The binder covers a patch of the BLUF domain-containing protein from Brevundimonas where the edge of a β-sheet meets a helical region. The strands offer small and nonpolar side chains alongside glutamines, and the helices mix hydrophobic surface with acidic residues. All structures and binding effects described here are predictions, and none has been measured.

Target sequence: MSGELERLIYASQATRDYPSLEAIAGIVEVSDRNNRQNGVTGALVLADGVFLQVLEGAAPDIELTLSRLLRDPRHTDLQVLQRHPVGFRQFEGWGLVGAALEPTRQSVMDELIGFAQADPDYVVDRVRTLVADQASREAGGRSNDSI

Starting binder, a 69-residue minibinder: MLSKEFLEFLFKIYRFLKKKGASRITIYRILFPVMVAYLGDDYSNKEYRKFFREVLKYIEEKEKELEKQ

Predicted starting complex, target first:
């Protein structure tokens, strides 16, 4: 199997108020399960009513997943920010893993949106850090990341 | 460090886009390449990221000023 793997970065606007990661836990769980079945891995970041997702998979699997996302009434204004071939997965092990930004960090989302076209690798690195920080908070530990 | 004149220019573009009803996603998707186009090609991606953070910080500060009215 050759290097058919792609990474998609998109953002969308939530159609409801989601004040926390707990509020979207069901969405994340269902998407994680569906993505695993479809050979897709990725992450979701929520901030101030905006979703940003990074998805990885073979091109046909990405297309199928994107068509389902476009019909999902839980968000609108879906914009593909970047899509490109990659050599390996950055979110292996998760069909979808989530993080929510605290109010004091809302501008991080604006930064990610701005950089995604020009510097997608940086955006992916930031998303990996954000989901790792989220996991630390859920375990009751402190965030301690030196990236 | 970006000049105040440049930051005010980008803030005017930001306000114009908001007034026209552009979404948050559309706004920041436009602002970054506008900043890059104005600054020119002499900077690394790391430097453009630093500049864009200055722009975001300026916008945040200016919005807080408007909320206090």
């Amino acid at each position: 199997m050759s290097g058919e793997l792609e990474r998609l970065i998109y953002a969308s606007q939530a159609t409801r108020d989601y004040p926390s990661l707990e509020a979207i836990a069901g969405i994340v769980e269902v998407s994680d399960r569906n993505n695993r079945q479809n050979g897709v891995t990725g992450a979701l970041v929520l901030a101030d009513g905006v979703f940003l997702q990074v998805l990885e998979g073979a091109a046909p699997d990405i297309e199928l997943t994107l068509s389902r996302l476009l019909r999902d009434p839980r968000h609108t204004d879906l914009q593909v920010l970047q899509r490109h071939p990659v050599g390996f997965r950055q979110f292996e092990g998760w069909g979808l893993v989530g993080a929510a930004l605290e109010p004091t960090r809302q501008s991080v989302m604006d930064e990610l949106i701005g950089f995604a076209q020009a510097d997608p690798d940086y955006v992916v690195d930031r998303v990996r850090t954000l989901v790792a920080d989220q996991a630390s908070r859920e375990a009751g530990g402190r965030s301690n990341d030196s990236i | 460090m970006l000049s105040k004149e440049f930051l005010e220019f980008l803030f005017k573009i930001y306000r114009f886009l908001k007034k026209k009803g552009a979404s948050r996603i559309t706004i920041y998707r436009i602002l970054f390449p506008v900043m890059v186009a104005y600054l020119g090609d002499d900077y690394s991606n790391k430097e453009y990221r630093k500049f864009f953070r200055e722009v975001l910080k300026y916008i945040e500060e200016k919005e807080k000023e408007l909320e206090k009215q």

Binder helix 2 (including positions 24 to 36) runs from the target's strands, near A11 and Q79, across to its helical residues I113 and F115. Binder helix 3 (including positions 45 to 60) lies along target D110, E111, F115 and Y122. All mutations are in the binder. Each mutant is compared with the parent sequence, the best design up to that point.

## Mutant 1: Y28F, Y48K

With Y28F and Y48K, computed binding goes up. In helix 2, F28 lacks the tyrosine hydroxyl and still rests against target D110, though no longer against I113. In helix 3, Y48 had no lasting contact and K48 only grazes target F115. Binder L56 gains target S107, while binder R24 loses its salt bridge to target D48. These shifts do not clearly explain the gain. Both mutations enter the parent sequence.

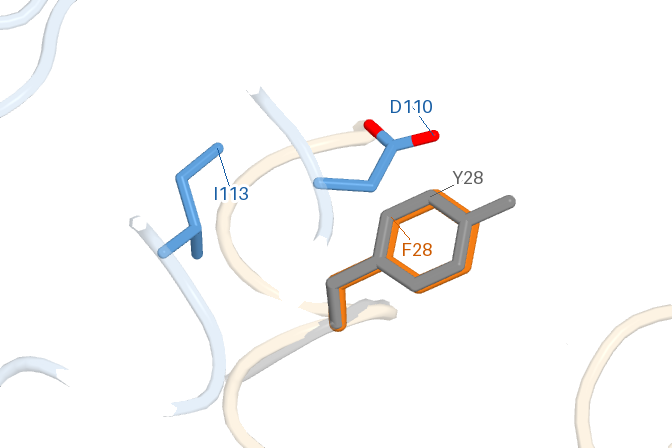
Y28F beside target D110 and I113, with the old side chain in gray, the new one in orange and target residues in blue. In every panel, a dashed line is a polar contact in that particular model; only those that persist from model to model count as bonds in the text.

## Mutant 2: S23R, F32K

S23R with F32K ranks lower. S23, in the loop before helix 2, hydrogen-bonds to target D77, whereas arginine lies against Q13 instead. F32 covers target G114, F115 and A118, and lysine no longer reaches A118. A flexible, charged chain is probably a poor substitute for a ring on this nonpolar surface, though the lost hydrogen bond may also count.

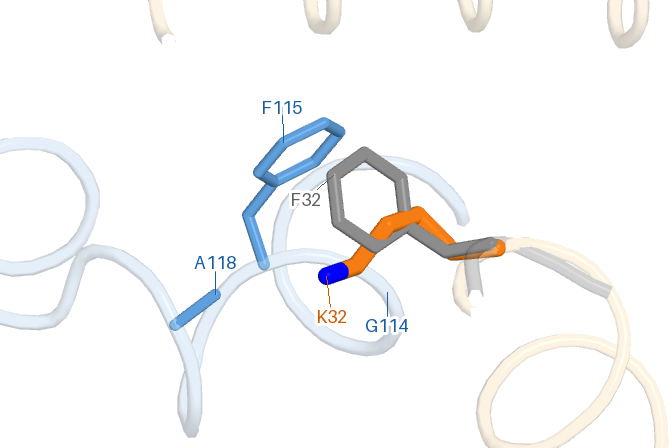
F32K with target G114, F115 and A118.

## Mutant 3: V36K, K48E, L56I

Combining V36K, K48E and L56I gives a better predicted binder. Position 36 makes no stable contact as either residue, and E48 gives up a faint touch on target F115. I56 meets target S107, D110 and E111, just as leucine did. Binder I25 gains target Q13 and binder F28 regains I113, suggesting that helix 2 seats more snugly, although no single mutation can be credited. All three join the parent sequence.

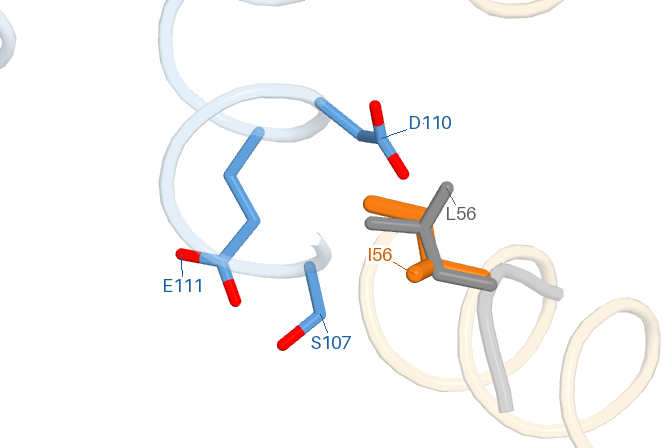
L56I with target S107, D110 and E111.

## Mutant 4: S23T, F52L, I56L

Computed binding goes down sharply with S23T, F52L and I56L. T23 preserves the hydrogen bond to target D77. L52 keeps target E111 and F115 but loses G114, and L56 loses S107. Binder F28 also leaves target I113. Glycine exposes a flat stretch of helix that suits an aromatic ring, so F52L is a plausible cause, especially as earlier parents carried L56.

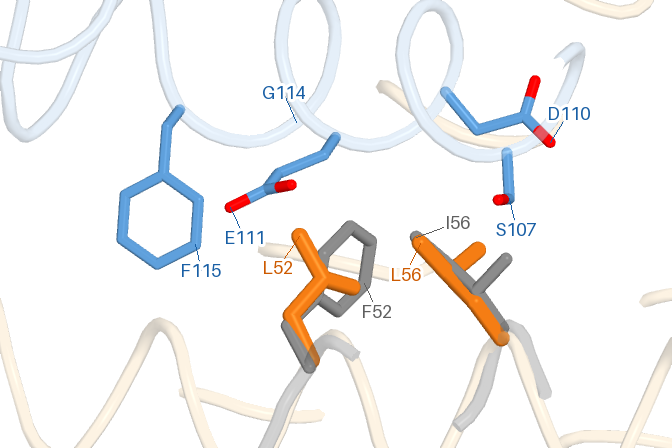
I56L and F52L with target S107, D110, E111, G114 and F115.

## Mutant 5: R49I, I56K

The calculation strongly disfavors R49I with I56K. R49 lays its long chain against target F115 and Y122 and forms a salt bridge with D119; isoleucine keeps only the aromatic neighbors. K56 pairs with target D110 but leaves S107 and E111. Several helix 2 and loop contacts with target Q13 and I113 also disappear. New salt bridges, including binder R24 to target D48, apparently cannot offset the losses.

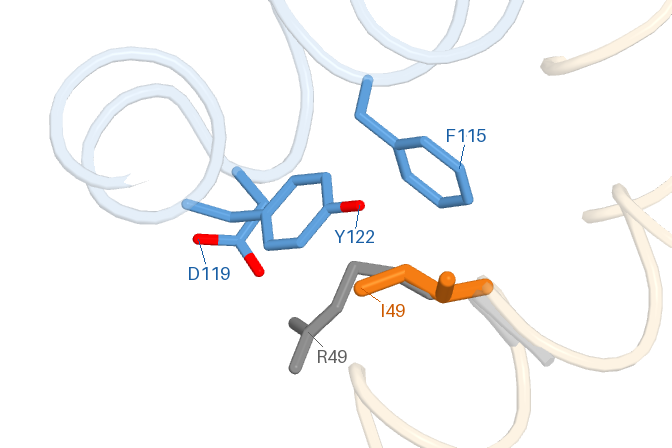
R49I with target F115, D119 and Y122.

## Mutant 6: F28H, R49A

The F28H, R49A mutant is a much poorer predicted binder. H28 retains target D110 and I113, though with a more polar ring. A49 touches only target F115, giving up D119 and Y122, and binder F52 slips off F115. Stripping the cover from the target's aromatic patch probably hurts, but the histidine may share the blame.

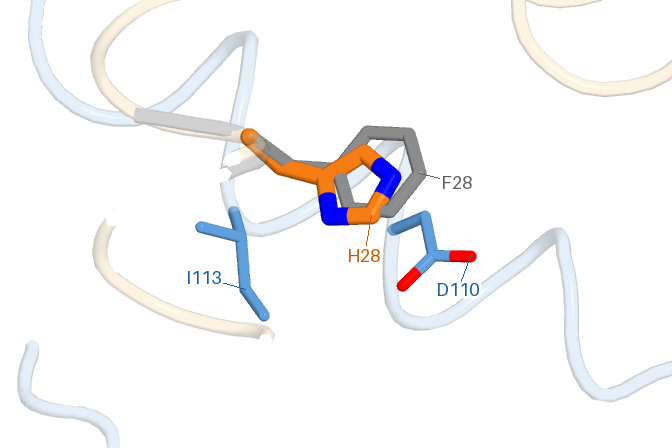
F28H with target D110 and I113.

## Mutant 7: R24Y, I25S, I56Y

R24Y, I25S and I56Y together rank far lower. The mutant cannot be placed reliably on the target, so only the old contacts are known. R24 forms a salt bridge with target D110, and I25 nestles among target A11, S12, Q13, V50, Q79 and I113. Serine would leave that pocket underfilled, while the tyrosines remove a charge at 24 and add bulk at 56.

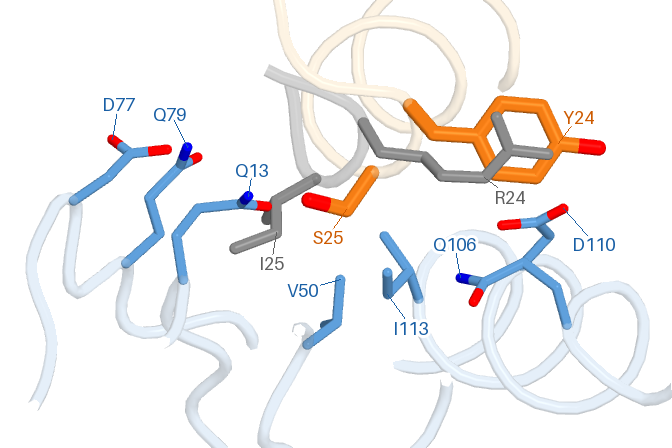
I25S and R24Y, laid onto the parent's pose, with target Q13, V50, D77, Q79, Q106, D110 and I113.

## Mutant 8: R29Q, R53M

With R29Q and R53M, computed binding goes down a long way. R29 hydrogen-bonds to target Q79 and the backbone of V80, while the shorter glutamine keeps only the contact with L81. M53 still touches target E111 but loses the salt bridge to it and the hydrogen bond to Y122. Both arginines seem useful for carrying hydrogen-bond donors on a long reach. A new bond from binder N45 to target D119 does not appear to compensate.

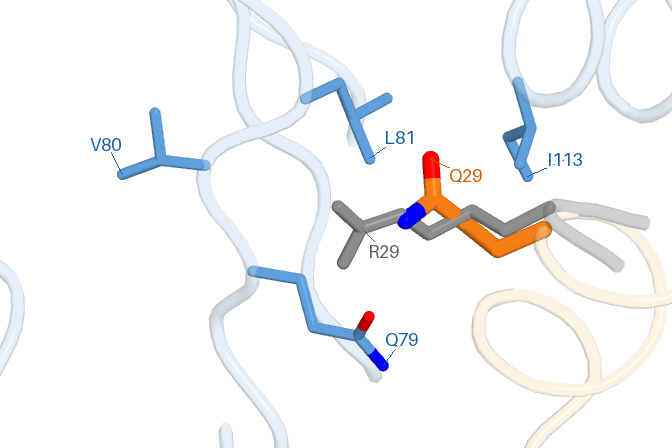
R29Q with target Q79, V80, L81 and I113.

## Mutant 9: I25V, F28W, R53Q

The set I25V, F28W and R53Q is heavily disfavored by the calculation. Valine, one carbon smaller than isoleucine, loses target S12, Q13 and V50. W28 keeps its neighbors and adds a hydrogen bond to target D110. Q53 trades the salt bridge with target E111 for a hydrogen bond and loses Y122. Binder R29 also releases the target V80 backbone. A looser pocket and weaker polar anchoring could both contribute.

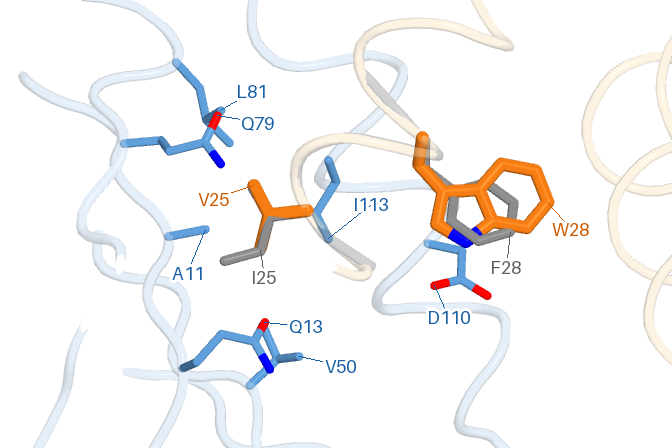
I25V and F28W with target A11, Q13, V50, Q79, L81, D110 and I113.

## Mutant 10: R24Y, I25L, R49H

R24Y, I25L and R49H make a far poorer predicted binder. No dependable binding arrangement emerges. The parent's arginines pair with target D110 and D119, which tyrosine and a mostly neutral histidine are ill suited to do. Leucine matches isoleucine in size but branches differently and may fit the pocket badly. These effects cannot be separated.

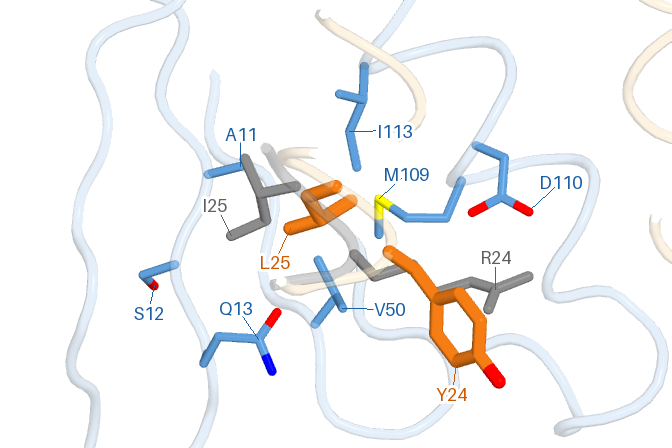
I25L and R24Y, laid onto the parent's pose, with target A11, S12, Q13, V50, M109, D110 and I113.

## Mutant 11: F28Y, R49F

F28Y with R49F ranks about level with the parent sequence, which is retained. Y28 touches target D110 and I113 as phenylalanine does. F49 cannot form the salt bridge, yet it lies against target F115, D119 and Y122. The bridge thus looks dispensable when a large ring covers the patch, something the smaller isoleucine and alanine presumably do less well.

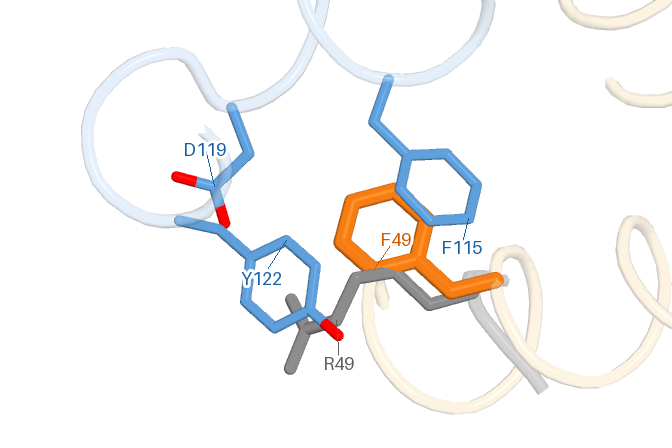
R49F with target F115, D119 and Y122.

## Mutant 12: K12I, P33K, E60K

Computed binding is essentially unchanged by K12I, P33K and E60K, and none is adopted. Binder positions 12 (helix 1) and 33 (helix 2) make no lasting target contact before or after. E60 brushes target S107, while K60 finds no stable partner here. Elsewhere, binder R24 gains target D48 and V50, but binder F28 loses I113 and R29 loses the V80 backbone, changes that may cancel.

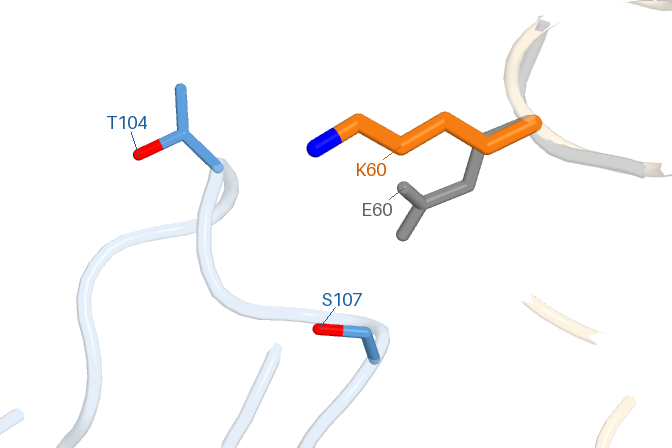
E60K with target T104 and S107.

## Mutant 13: T26Y, F32L, I56Y

The mutant carrying T26Y, F32L and I56Y ranks far below the parent sequence. Its position on the target is too uncertain to read contacts from. T26 normally hydrogen-bonds to target Q79, F32 covers the surface around G114, and I56 sits against S107, D110 and E111. The tyrosines may crowd their sites, and leucine removes a flat ring.

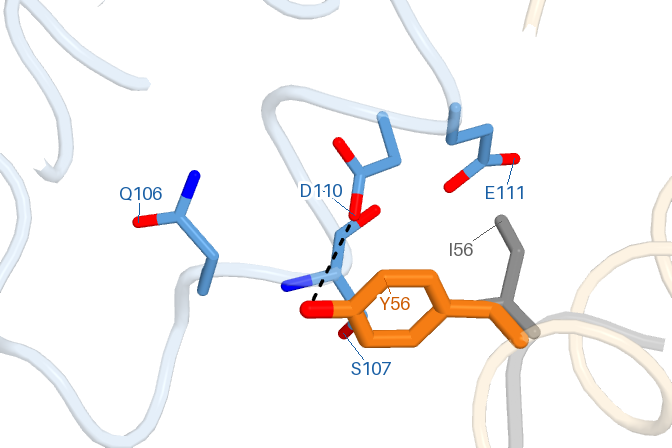
I56Y with target Q106, S107, D110 and E111.

## Mutant 14: F32Y, F52K

F32Y and F52K send computed binding steeply down. Again there is no trustworthy model of the complex. In the parent, both phenylalanines rest on target G114 and F115, from different binder helices. Lysine at 52 would put a charge into this shared hydrophobic center, a more drastic change than the hydroxyl added at 32.

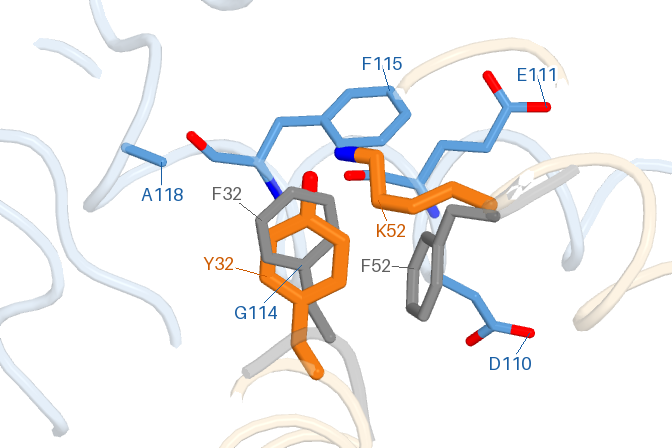
F52K and F32Y, laid onto the parent's pose, with target D110, E111, G114, F115 and A118.

## Mutant 15: F32Y, R53M, E60K

F32Y, R53M and E60K yield a poorer predicted binder. Y32 keeps target G114, F115 and A118, which points to F52K as the larger problem in mutant 14. M53 again loses the salt bridge to target E111 and the hydrogen bond to Y122, a likely cost. K60 only skims target S107. The drop is smaller than in mutant 8, hinting that R29Q did harm there.

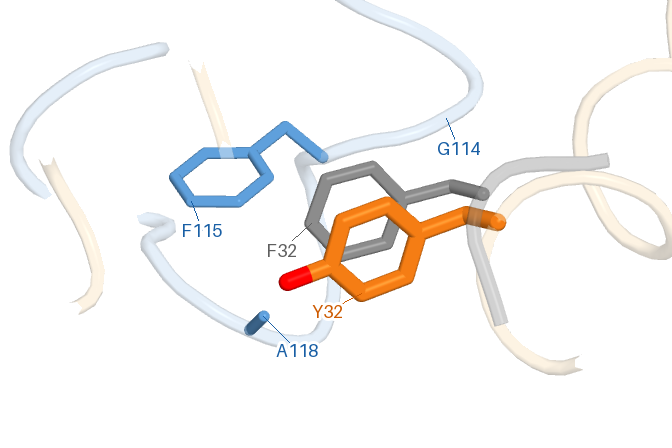
F32Y with target G114, F115 and A118.

## Mutant 16: I25F, R49F

The calculation strongly disfavors I25F with R49F. It finds no reliable placement for the binder. Because R49F was tolerated in mutant 11, suspicion falls on I25F: the ring is probably too large for the pocket that isoleucine fills between target A11, V50 and I113.

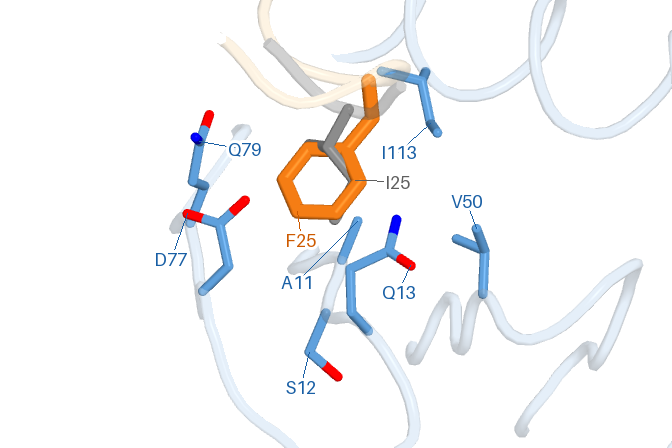
I25F with target A11, S12, Q13, V50, D77, Q79 and I113.

## Mutant 17: S23N, I25T, R29N

With S23N, I25T and R29N, the design ranks much lower. N23 loses the hydrogen bond to target D77. T25 gains one to target Q13 but loses S12 and V50. N29 is too short to keep arginine's bonds to target Q79 and V80 and makes only glancing contacts. All three changes loosen the hold on the sheet, which likely explains the fall.

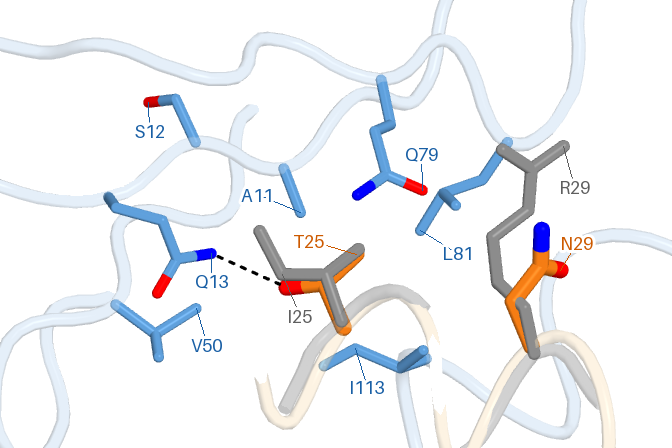
I25T and R29N with target A11, S12, Q13, V50, Q79, L81 and I113.

## Mutant 18: R24Q, E60K

R24Q with E60K is favored by the calculation. Q24 replaces the salt bridge to target D110 with a hydrogen bond and rests against V50 instead of Q106. K60 now forms its own salt bridge with target D110, where glutamate had offered a like charge. K60 made no such bridge in mutants 12 and 15, which kept R24, so removing the arginine may free D110 for the lysine. Both mutations are kept.

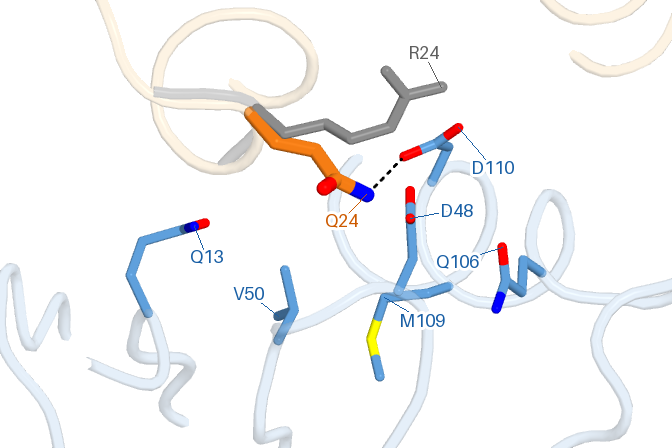
R24Q with target Q13, D48, V50, Q106, M109 and D110.

## The resulting design

Mutant 18 is the best design overall, ranking far higher than the start with a confidently predicted interface. It carries R24Q, Y28F, V36K, Y48E, L56I and E60K.

Final sequence: MLSKEFLEFLFKIYRFLKKKGASQITIFRILFPVMKAYLGDDYSNKEERKFFREVIKYIKEKEKELEKQ

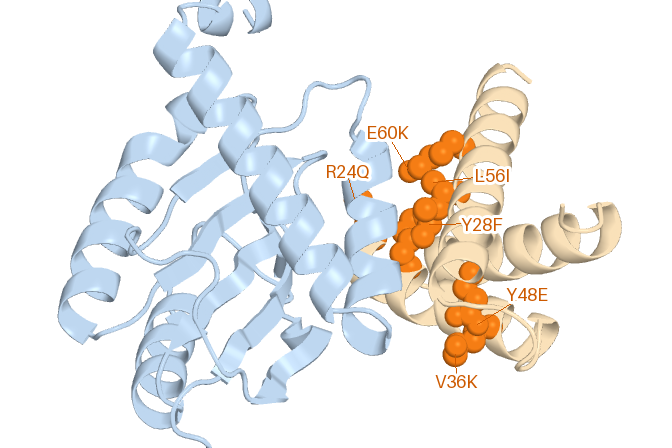
The final complex, with the target in pale blue, the binder in pale orange and side chains that differ from the start as orange spheres.

## What the target wants

Every mutant combines changes, so preferences at single positions are inferences. The predictions favor a close-fitting hydrophobic center: isoleucine at binder position 25, in the pocket by target A11, V50 and I113, and phenylalanines at 32 and 52 over target G114 and F115. Binder position 28 suits phenylalanine or tyrosine, and 56 a compact aliphatic residue such as isoleucine. Position 49 does best with a large side chain, arginine or phenylalanine, across target F115 and Y122.

Around this center, the predictions favor specific polar partners. Binder S23 and T26 bond to target D77 and Q79, binder R29 reaches the strand at target Q79 and V80, and binder R53 engages target E111 and Y122. Target D110 is best served by binder Q24 and K60 together.

The changes to avoid are those seen in disfavored mutants: any tested replacement of binder I25, lysine or leucine in place of F32 or F52, shorter or uncharged residues at 29 and 53, small ones at 49, and tyrosine at 24, 26 or 56. An added salt bridge or hydrogen bond is not predicted to rescue a design that gives up close packing.